Interviewer: How can a nanobody grip a largely helical surface that mixes acidic side chains with lysines and tyrosines? That is the problem posed by this DUF3791 domain-containing protein from Bacillota.

Target sequence: MSEKEEILFMQTRLIRLAAEEWKLSMDKVLSLFKQAKVLDYIEKAYGIFHCEGDEAVLQDVEEYIDSKGLKIHA

Starting nanobody: QVQLVETGGGLVQPGGSLRLSCAASGFTFSKFLMGWARQVPGKGLEWVSYISPGGRTYYQDSVKGRFTISRDNAKSTVYLQMNSLKPEDTAVYYCATLTYDEYTGDPILSWGQGTQVTVSS

Predicted starting complex, target first:
């Protein structure tokens, strides 16, 4: 499996996990991820994130979204 | 503009200790993860440790128990305390952060110039 495919799988797993953990619809998660450019962030940070479990990666993503002044729960 | 300046590298004998410092400027330090990577001669760049804005830490297996990352948000500085140093720790150590371009929103990975750590008898 190529690194590009591994990144795509992590991005997909994180969308599903965020919907579950944040209790948001998939549409709301996708909108927030687009607004905060979370998929690009995961790609750029993949060297760190592939060594962590998905729950830890989600915490990093939450902090990144917060750094942009965006609210997960409106 | 993001600037990262490493200090604290040097020559040390096996079993010795060094403390690396990275002074950061050009961004809101407390909002972003900070980390250390190293370039081992003849090998690629590898992540060593990072610390999140909330204080969560990661260490690669080869340094767990020997290295400690910390940050001082008031001084905009991240530290790497390296104890029980081994010859295989010899590398150029780079400070890094993952921020975003305020204009485009794009994530930006920024690096310092690096500091040499040499562990040799």
């Amino acid at each position: 499996m190529s690194e590009k495919e591994e990144i795509l799988f992590m991005q997909t797993r994180l969308i599903r996990l965020a919907a579950e953990e944040w209790k948001l619809s998939m549409d709301k998660v996708l909108s927030l991820f687009k607004q905060a450019k979370v998929l690009d962030y995961i790609e750029k940070a993949y060297g760190i994130f592939h060594c962590e479990g998905d729950e830890a990666v989600l915490q990093d993503v939450e902090e990144y979204i917060d750094s942009k002044g965006l609210k997960i729960h409106a | 503009q993001v600037q990262l300046v490493e200090t604290g590298g040097g020559l040390v004998q096996p079993g010795g200790s060094l403390r690396l410092s990275c002074a950061a400027s050009g961004f809101t330090f407390s909002k972003f993860l900070m980390g250390w990577a190293r370039q081992v001669p003849g090998k690629g760049l590898e992540w060593v440790s990072y610390i999140s804005p909330g204080g969560r830490t990661y260490y690669q297996d080869s340094v767990k128990g020997r290295f400690t990352i910390s940050r001082d948000n008031a001084k905009s500085t991240v530290y790497l305390q390296m104890n029980s140093l081994k010859p295989e720790d010899t590398a150029v150590y780079y400070c890094a952060t993952l921020t975003y371009d305020e204009y485009t929103g794009d994530p930006i990975l920024s690096w310092g110039q690096g500091t040499q750590v040499t562990v040799s008898s």

Designer: It has to reconcile charge with shape. Every structure and outcome here is a model's prediction, plausible but never measured. Numbering runs sequentially along each chain rather than by an antibody scheme.

Interviewer: The starting nanobody is the current lead. Is Arg56→Thr, in CDR2, a help, a hindrance or neither?

Designer: A large hindrance, as predicted. Arginine rests against the target's Gln59, hydrogen-bonds to it, and forms salt bridges with Asp60 and Glu63. Threonine is short and neutral, and this candidate has no reliable binding geometry.

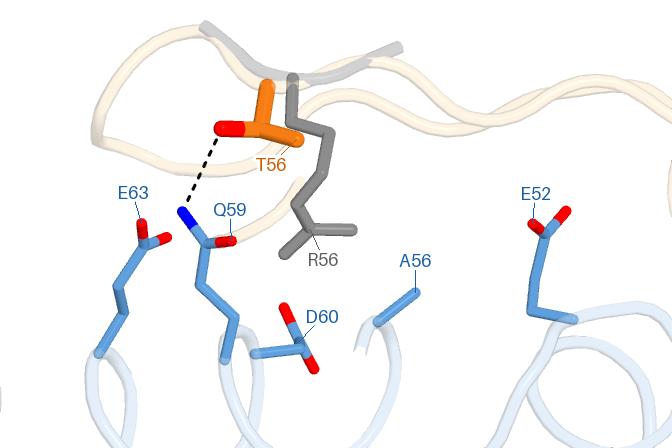
Arg56→Thr near target Gln59, Asp60 and Glu63, with the old side chain gray, the new one orange and target residues blue. Only one of the repeated predictions is pictured each time, with dashes for its possible hydrogen bonds; the description keeps to bonds found in a majority of the models.

Interviewer: Does Arg56→Ile strengthen, weaken or preserve binding?

Designer: Weakens it greatly, by this estimate. Isoleucine offers neither charge nor a side-chain hydrogen bond to that polar patch, and the model cannot place it confidently.

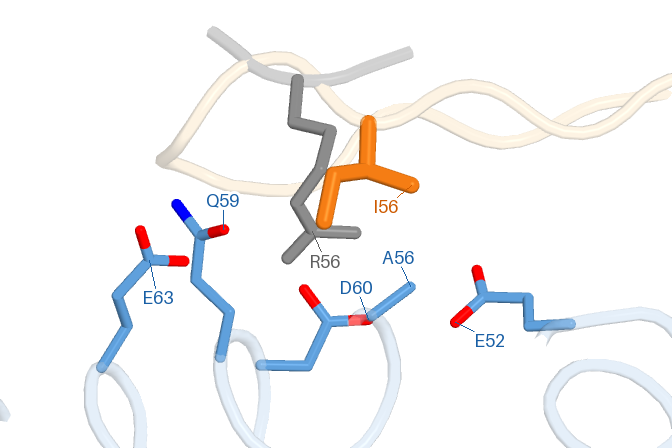
Arg56→Ile near target Gln59, Asp60 and Glu63.

Interviewer: Predict how Pro107→Lys, in CDR3, affects complex formation.

Designer: It is predicted to be strongly disfavoured. Proline nestles against the target's Asp40, Tyr41 and Lys44. Lysine gives no dependable pose, perhaps because it lacks that compact, rigid ring.

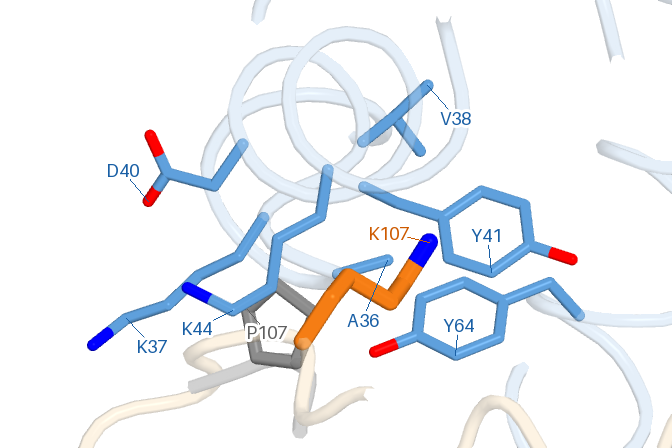
Pro107→Lys laid onto the earlier design's pose, near target Asp40, Tyr41 and Lys44.

Interviewer: Your verdict on Ser52→Met, in CDR2: tighter, looser or the same?

Designer: Looser, in the model. Serine's hydrogen bond to the target's Glu63 gives way to methionine lying against Asp60 and Glu63. The binder's Tyr50 also loses its hydrogen bond to target Glu52, and its Tyr58 changes partners. Nonpolar bulk probably suits these acids poorly.

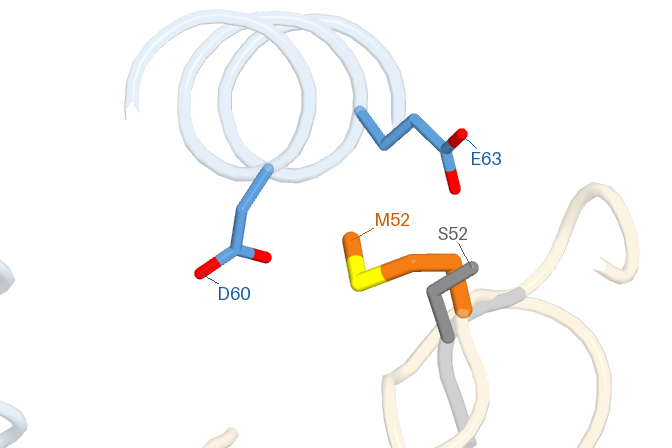
Ser52→Met beside target Asp60 and Glu63.

Interviewer: Would Arg56→Tyr help, hinder or do neither?

Designer: It is expected to hinder severely. Tyrosine touches the target's Ala56 but keeps none of arginine's interactions with Gln59, Asp60 and Glu63. A ring and hydroxyl seem a poor substitute.

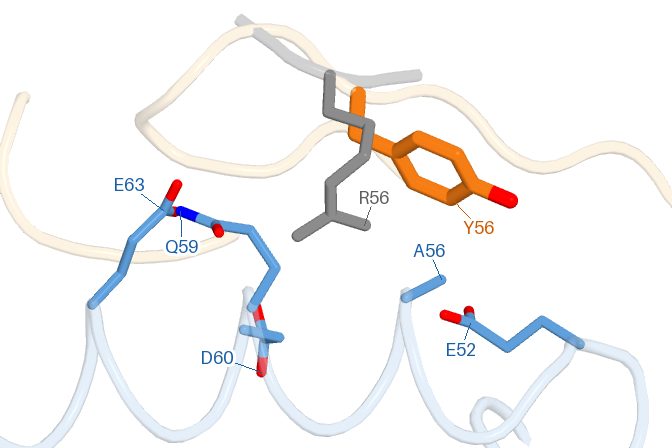
Arg56→Tyr near target Ala56, Gln59, Asp60 and Glu63.

Interviewer: What is your estimate for Ile108→Pro, in CDR3?

Designer: Much weaker predicted binding. Isoleucine only grazes the target's Lys44, so lost contact hardly explains why the pose becomes uncertain. Proline removes a backbone NH and restricts the chain, which may distort the loop.

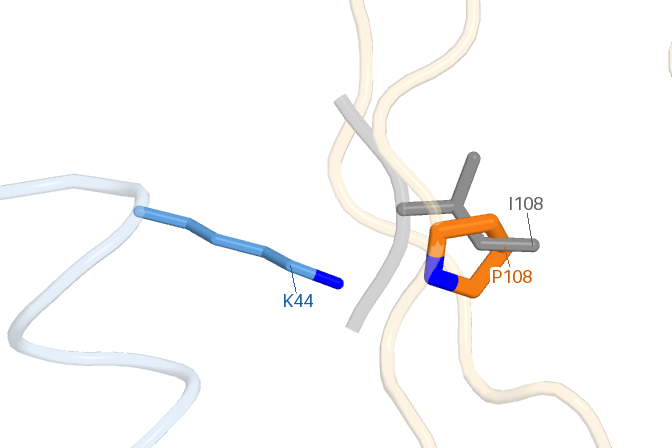
Ile108→Pro near target Lys44.

Interviewer: What does Asp106→Ser, also in CDR3, do to complex formation?

Designer: It is predicted to leave it about unchanged. Aspartate forms a salt bridge with the target's Lys37 but sits near the like-charged Asp40. Serine hydrogen-bonds to Lys37 instead, so lost attraction and relieved repulsion may cancel. The binder's Tyr100 also stops leaning on target Ser67. The lead keeps aspartate.

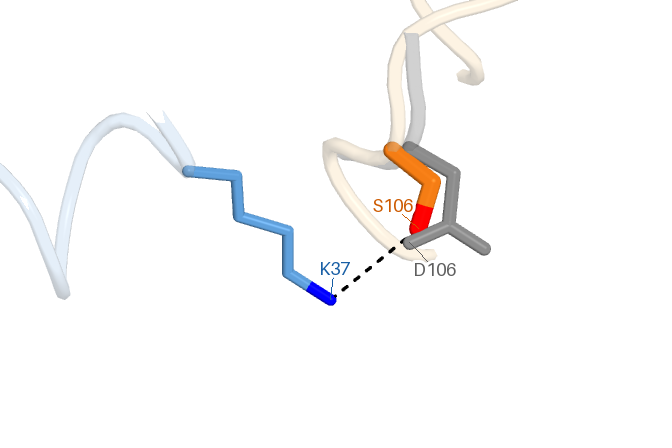
Asp106→Ser beside target Lys37.

Interviewer: Tighter, looser or the same with Pro107→Phe?

Designer: Far looser, by prediction, with no convincing pose. A large aromatic ring may not fit where proline meets the target's Asp40, Tyr41 and Lys44.

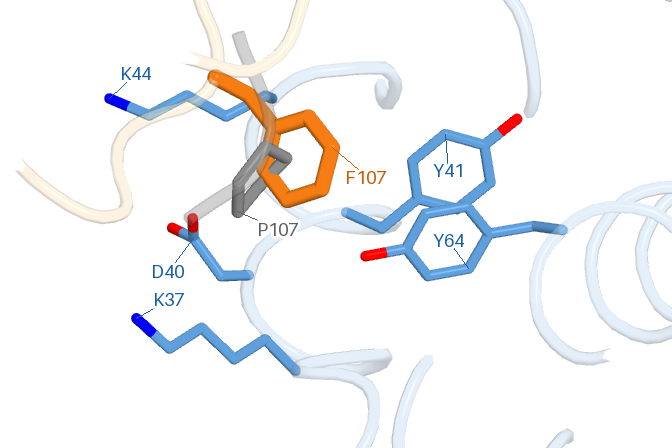
Pro107→Phe near target Asp40, Tyr41 and Lys44.

Interviewer: Is Tyr100→Gln, in CDR3, a help or a hindrance, or neither?

Designer: A major hindrance, in the model. Tyrosine lies against the target's Tyr64, Ser67 and Lys68 and hydrogen-bonds to Ser67's backbone. Glutamine keeps only Lys68, with a hydrogen bond. The binder's Phe32 and Pro53 lose contacts too, suggesting the broad ring steadies more than its own patch.

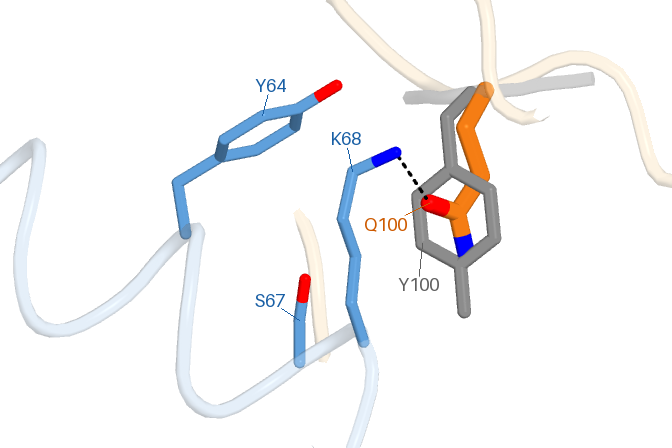
Tyr100→Gln beside target Tyr64, Ser67 and Lys68.

Interviewer: Does Ile108→Tyr strengthen, weaken or preserve binding?

Designer: Roughly preserves it, by this estimate, so isoleucine stays. Both side chains merely brush the target's Lys44. Tolerating this much bulk suggests proline's trouble here lies in the backbone.

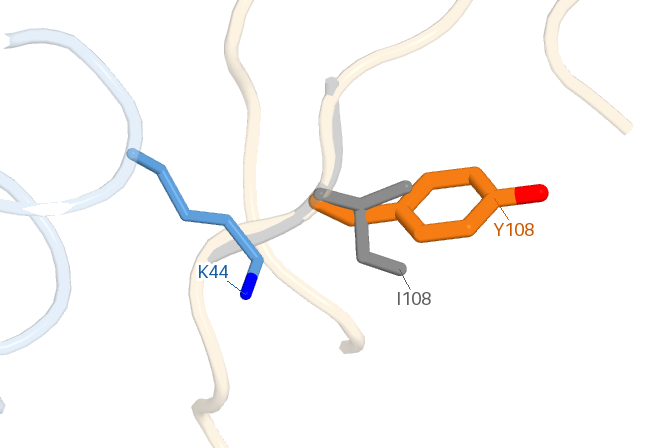
Ile108→Tyr near target Lys44.

Interviewer: Predict the outcome of Arg56→Phe.

Designer: Complex formation is predicted to be heavily disfavoured. Phenylalanine cannot reproduce arginine's hydrogen bond or salt bridges, and no trustworthy arrangement emerges.

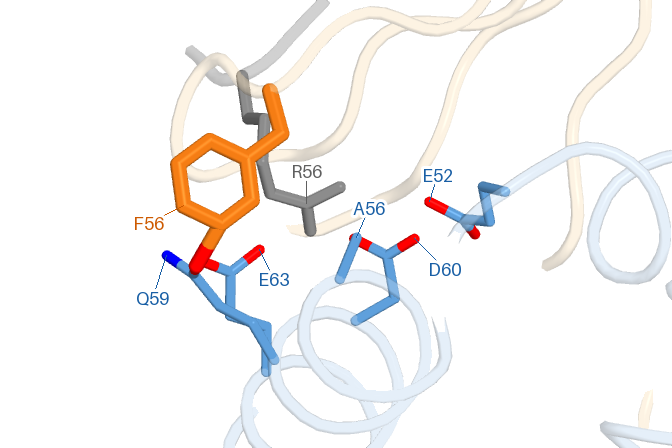
Arg56→Phe near target Gln59, Asp60 and Glu63.

Interviewer: And your verdict on Pro107→Leu?

Designer: Much looser, as computed, again without a settled pose. Charged, aromatic and aliphatic replacements all fare badly beside the target's Tyr41, so proline's shape or backbone constraint probably matters more than greasiness.

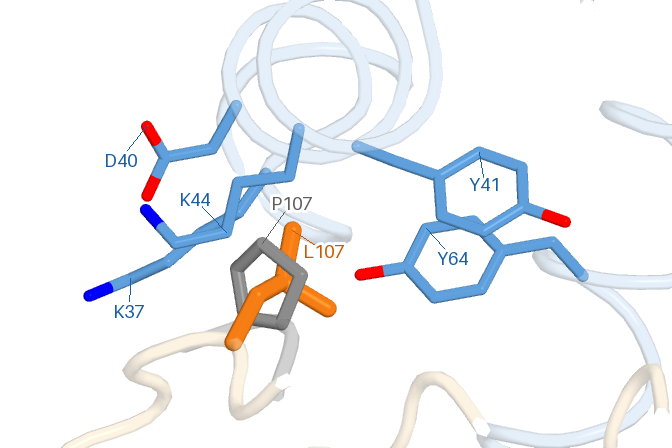
Pro107→Leu near target Asp40, Tyr41 and Lys44.

Interviewer: Does Lys31→Ile, in CDR1, help, hinder or neither?

Designer: Neither, really, in the prediction. Both residues touch the target's Ser67, so the charge seems dispensable. The binder's Ser52 loses its hydrogen bond to target Glu63 at little apparent cost. Lysine stays.

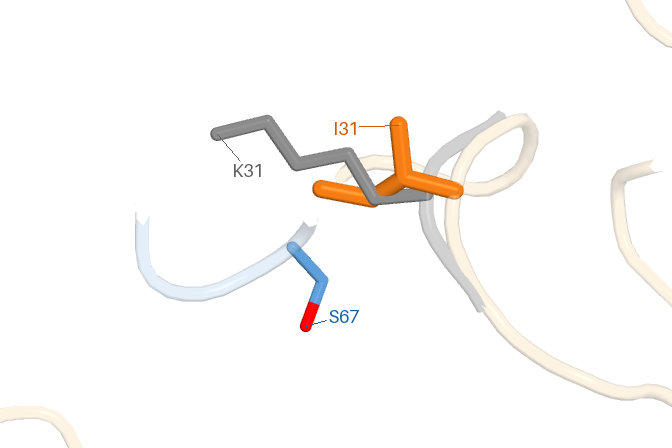
Lys31→Ile beside target Ser67.

Interviewer: Your best estimate for Pro53→Ala, in CDR2?

Designer: It strengthens binding, by this estimate, and becomes the current lead. Alanine keeps proline's contact with the target's Glu63 and adds a backbone hydrogen bond to it. Proline has no NH to donate, so freeing that group is the likely benefit.

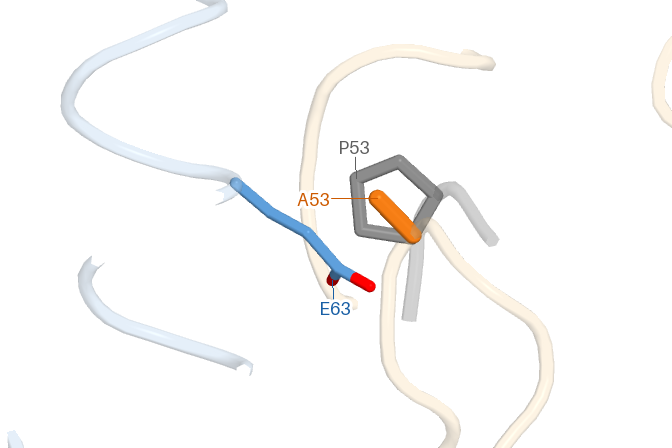
Pro53→Ala beside target Glu63.

Interviewer: On that lead, how does Arg56→Gln affect complex formation?

Designer: It is predicted to be disfavoured. Arginine here engages the target's Gln59 and forms a salt bridge with Asp60, while glutamine holds no lasting contact. The binder's Ala53 and Tyr100 lose some packing too. Polarity without arginine's reach and charge seems insufficient.

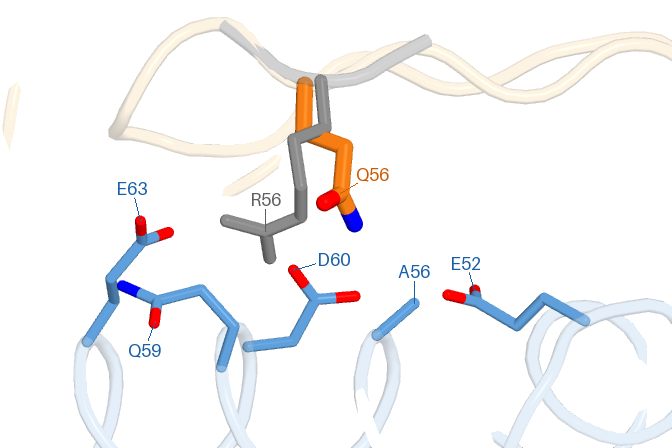
Arg56→Gln near target Gln59, Asp60 and Glu63.

Interviewer: Tighter, looser or the same with Leu98→Val, in CDR3?

Designer: Tighter, in the model, and it joins Ala53 in the current lead. Leucine touches the target's Tyr41, Lys44 and Ala45, whereas valine keeps only Tyr41, and the binder's Tyr58 gains contact with target Ala56. Those changes do not clearly explain the improvement.

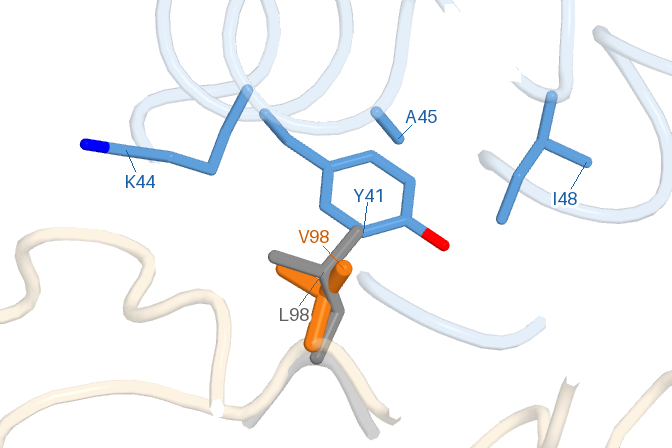
Leu98→Val near target Tyr41, Lys44 and Ala45.

Interviewer: Is Tyr50→Asp, in CDR2, a help, a hindrance or neither?

Designer: Neither, as predicted, so the lead stands. Tyrosine rests against the target's Ile48, Glu52 and Asp60, hydrogen-bonding to both acids. Aspartate gives that up and puts negative charge near them. New contacts, from binder Phe32 to target Tyr64 and binder Val98 to target Lys44, might compensate, but the tolerance is hard to explain.

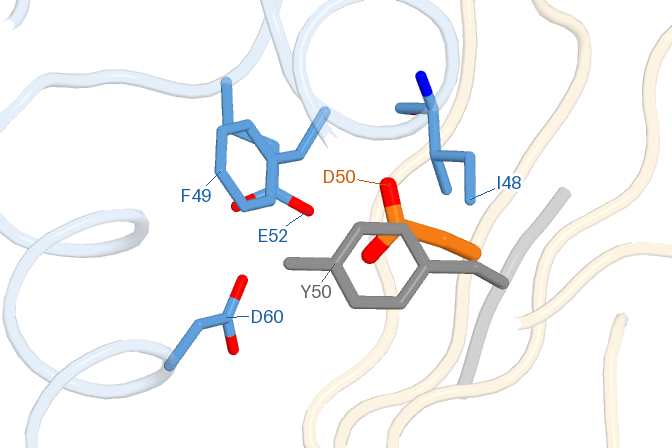
Tyr50→Asp near target Ile48, Glu52 and Asp60.

Interviewer: Does Tyr50→Lys strengthen, weaken or preserve binding?

Designer: Strengthens it, by this estimate, and it is carried forward. Lysine still lies against the target's Ile48 and Asp60, and replaces tyrosine's hydrogen bonds with salt bridges to Glu52 and Asp60. The binder's Phe32 and Leu33 gain contact with target Tyr64 and Asp60, respectively. Charge pairing plausibly helps, though aspartate's tolerance shows it is not the whole story.

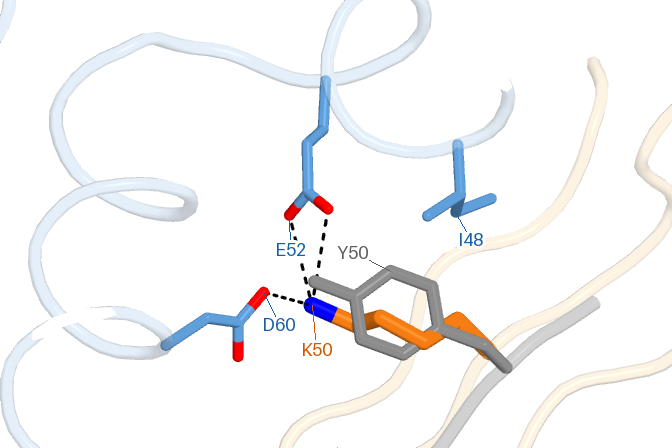
Tyr50→Lys beside target Ile48, Glu52 and Asp60.

Interviewer: Which design comes out best overall?

Designer: The one combining Pro53→Ala, Leu98→Val and Tyr50→Lys. It is predicted to bind far better than the start, with a confidently modelled interface.

Its sequence: QVQLVETGGGLVQPGGSLRLSCAASGFTFSKFLMGWARQVPGKGLEWVSKISAGGRTYYQDSVKGRFTISRDNAKSTVYLQMNSLKPEDTAVYYCATVTYDEYTGDPILSWGQGTQVTVSS

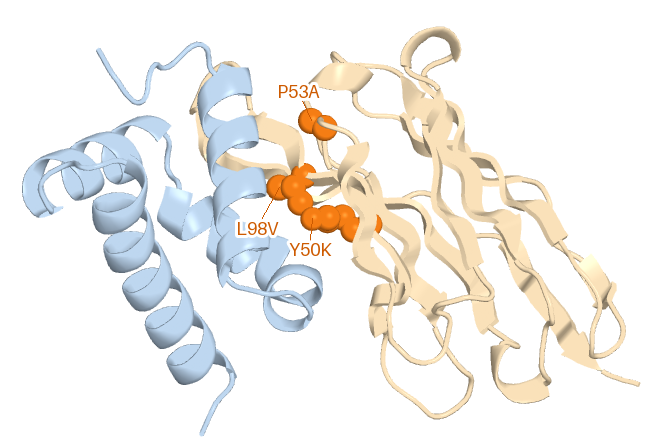
The final complex, with the target pale blue, the binder pale orange and side chains that differ from the start as orange spheres.

Interviewer: So what does this target want from a binder?

Designer: The predictions favour positive charge and hydrogen-bond donors in CDR2, facing the target's acids. The binder's Lys50 pairs with Glu52 and Asp60, and the backbone of its Ala53 and Gly54 bonds to Glu63. Arginine is preferred at binder position 56 over every alternative tried, although in the final model it holds Gln59 without its earlier salt bridges.

In CDR3 they favour shape: compact Val98, which in the final model meets the target's Tyr41, Lys44 and Ala45; aromatic Tyr100 across target Tyr64, Ser67 and Lys68; and rigid Pro107 against target Asp40, Tyr41 and Lys44. Binder positions 31, 106 and 108 each tolerate some change.

They argue against nonpolar bulk at binder position 52, neutral replacements at 56, losing the ring at 100, larger side chains at 107, and proline at 53 or 108.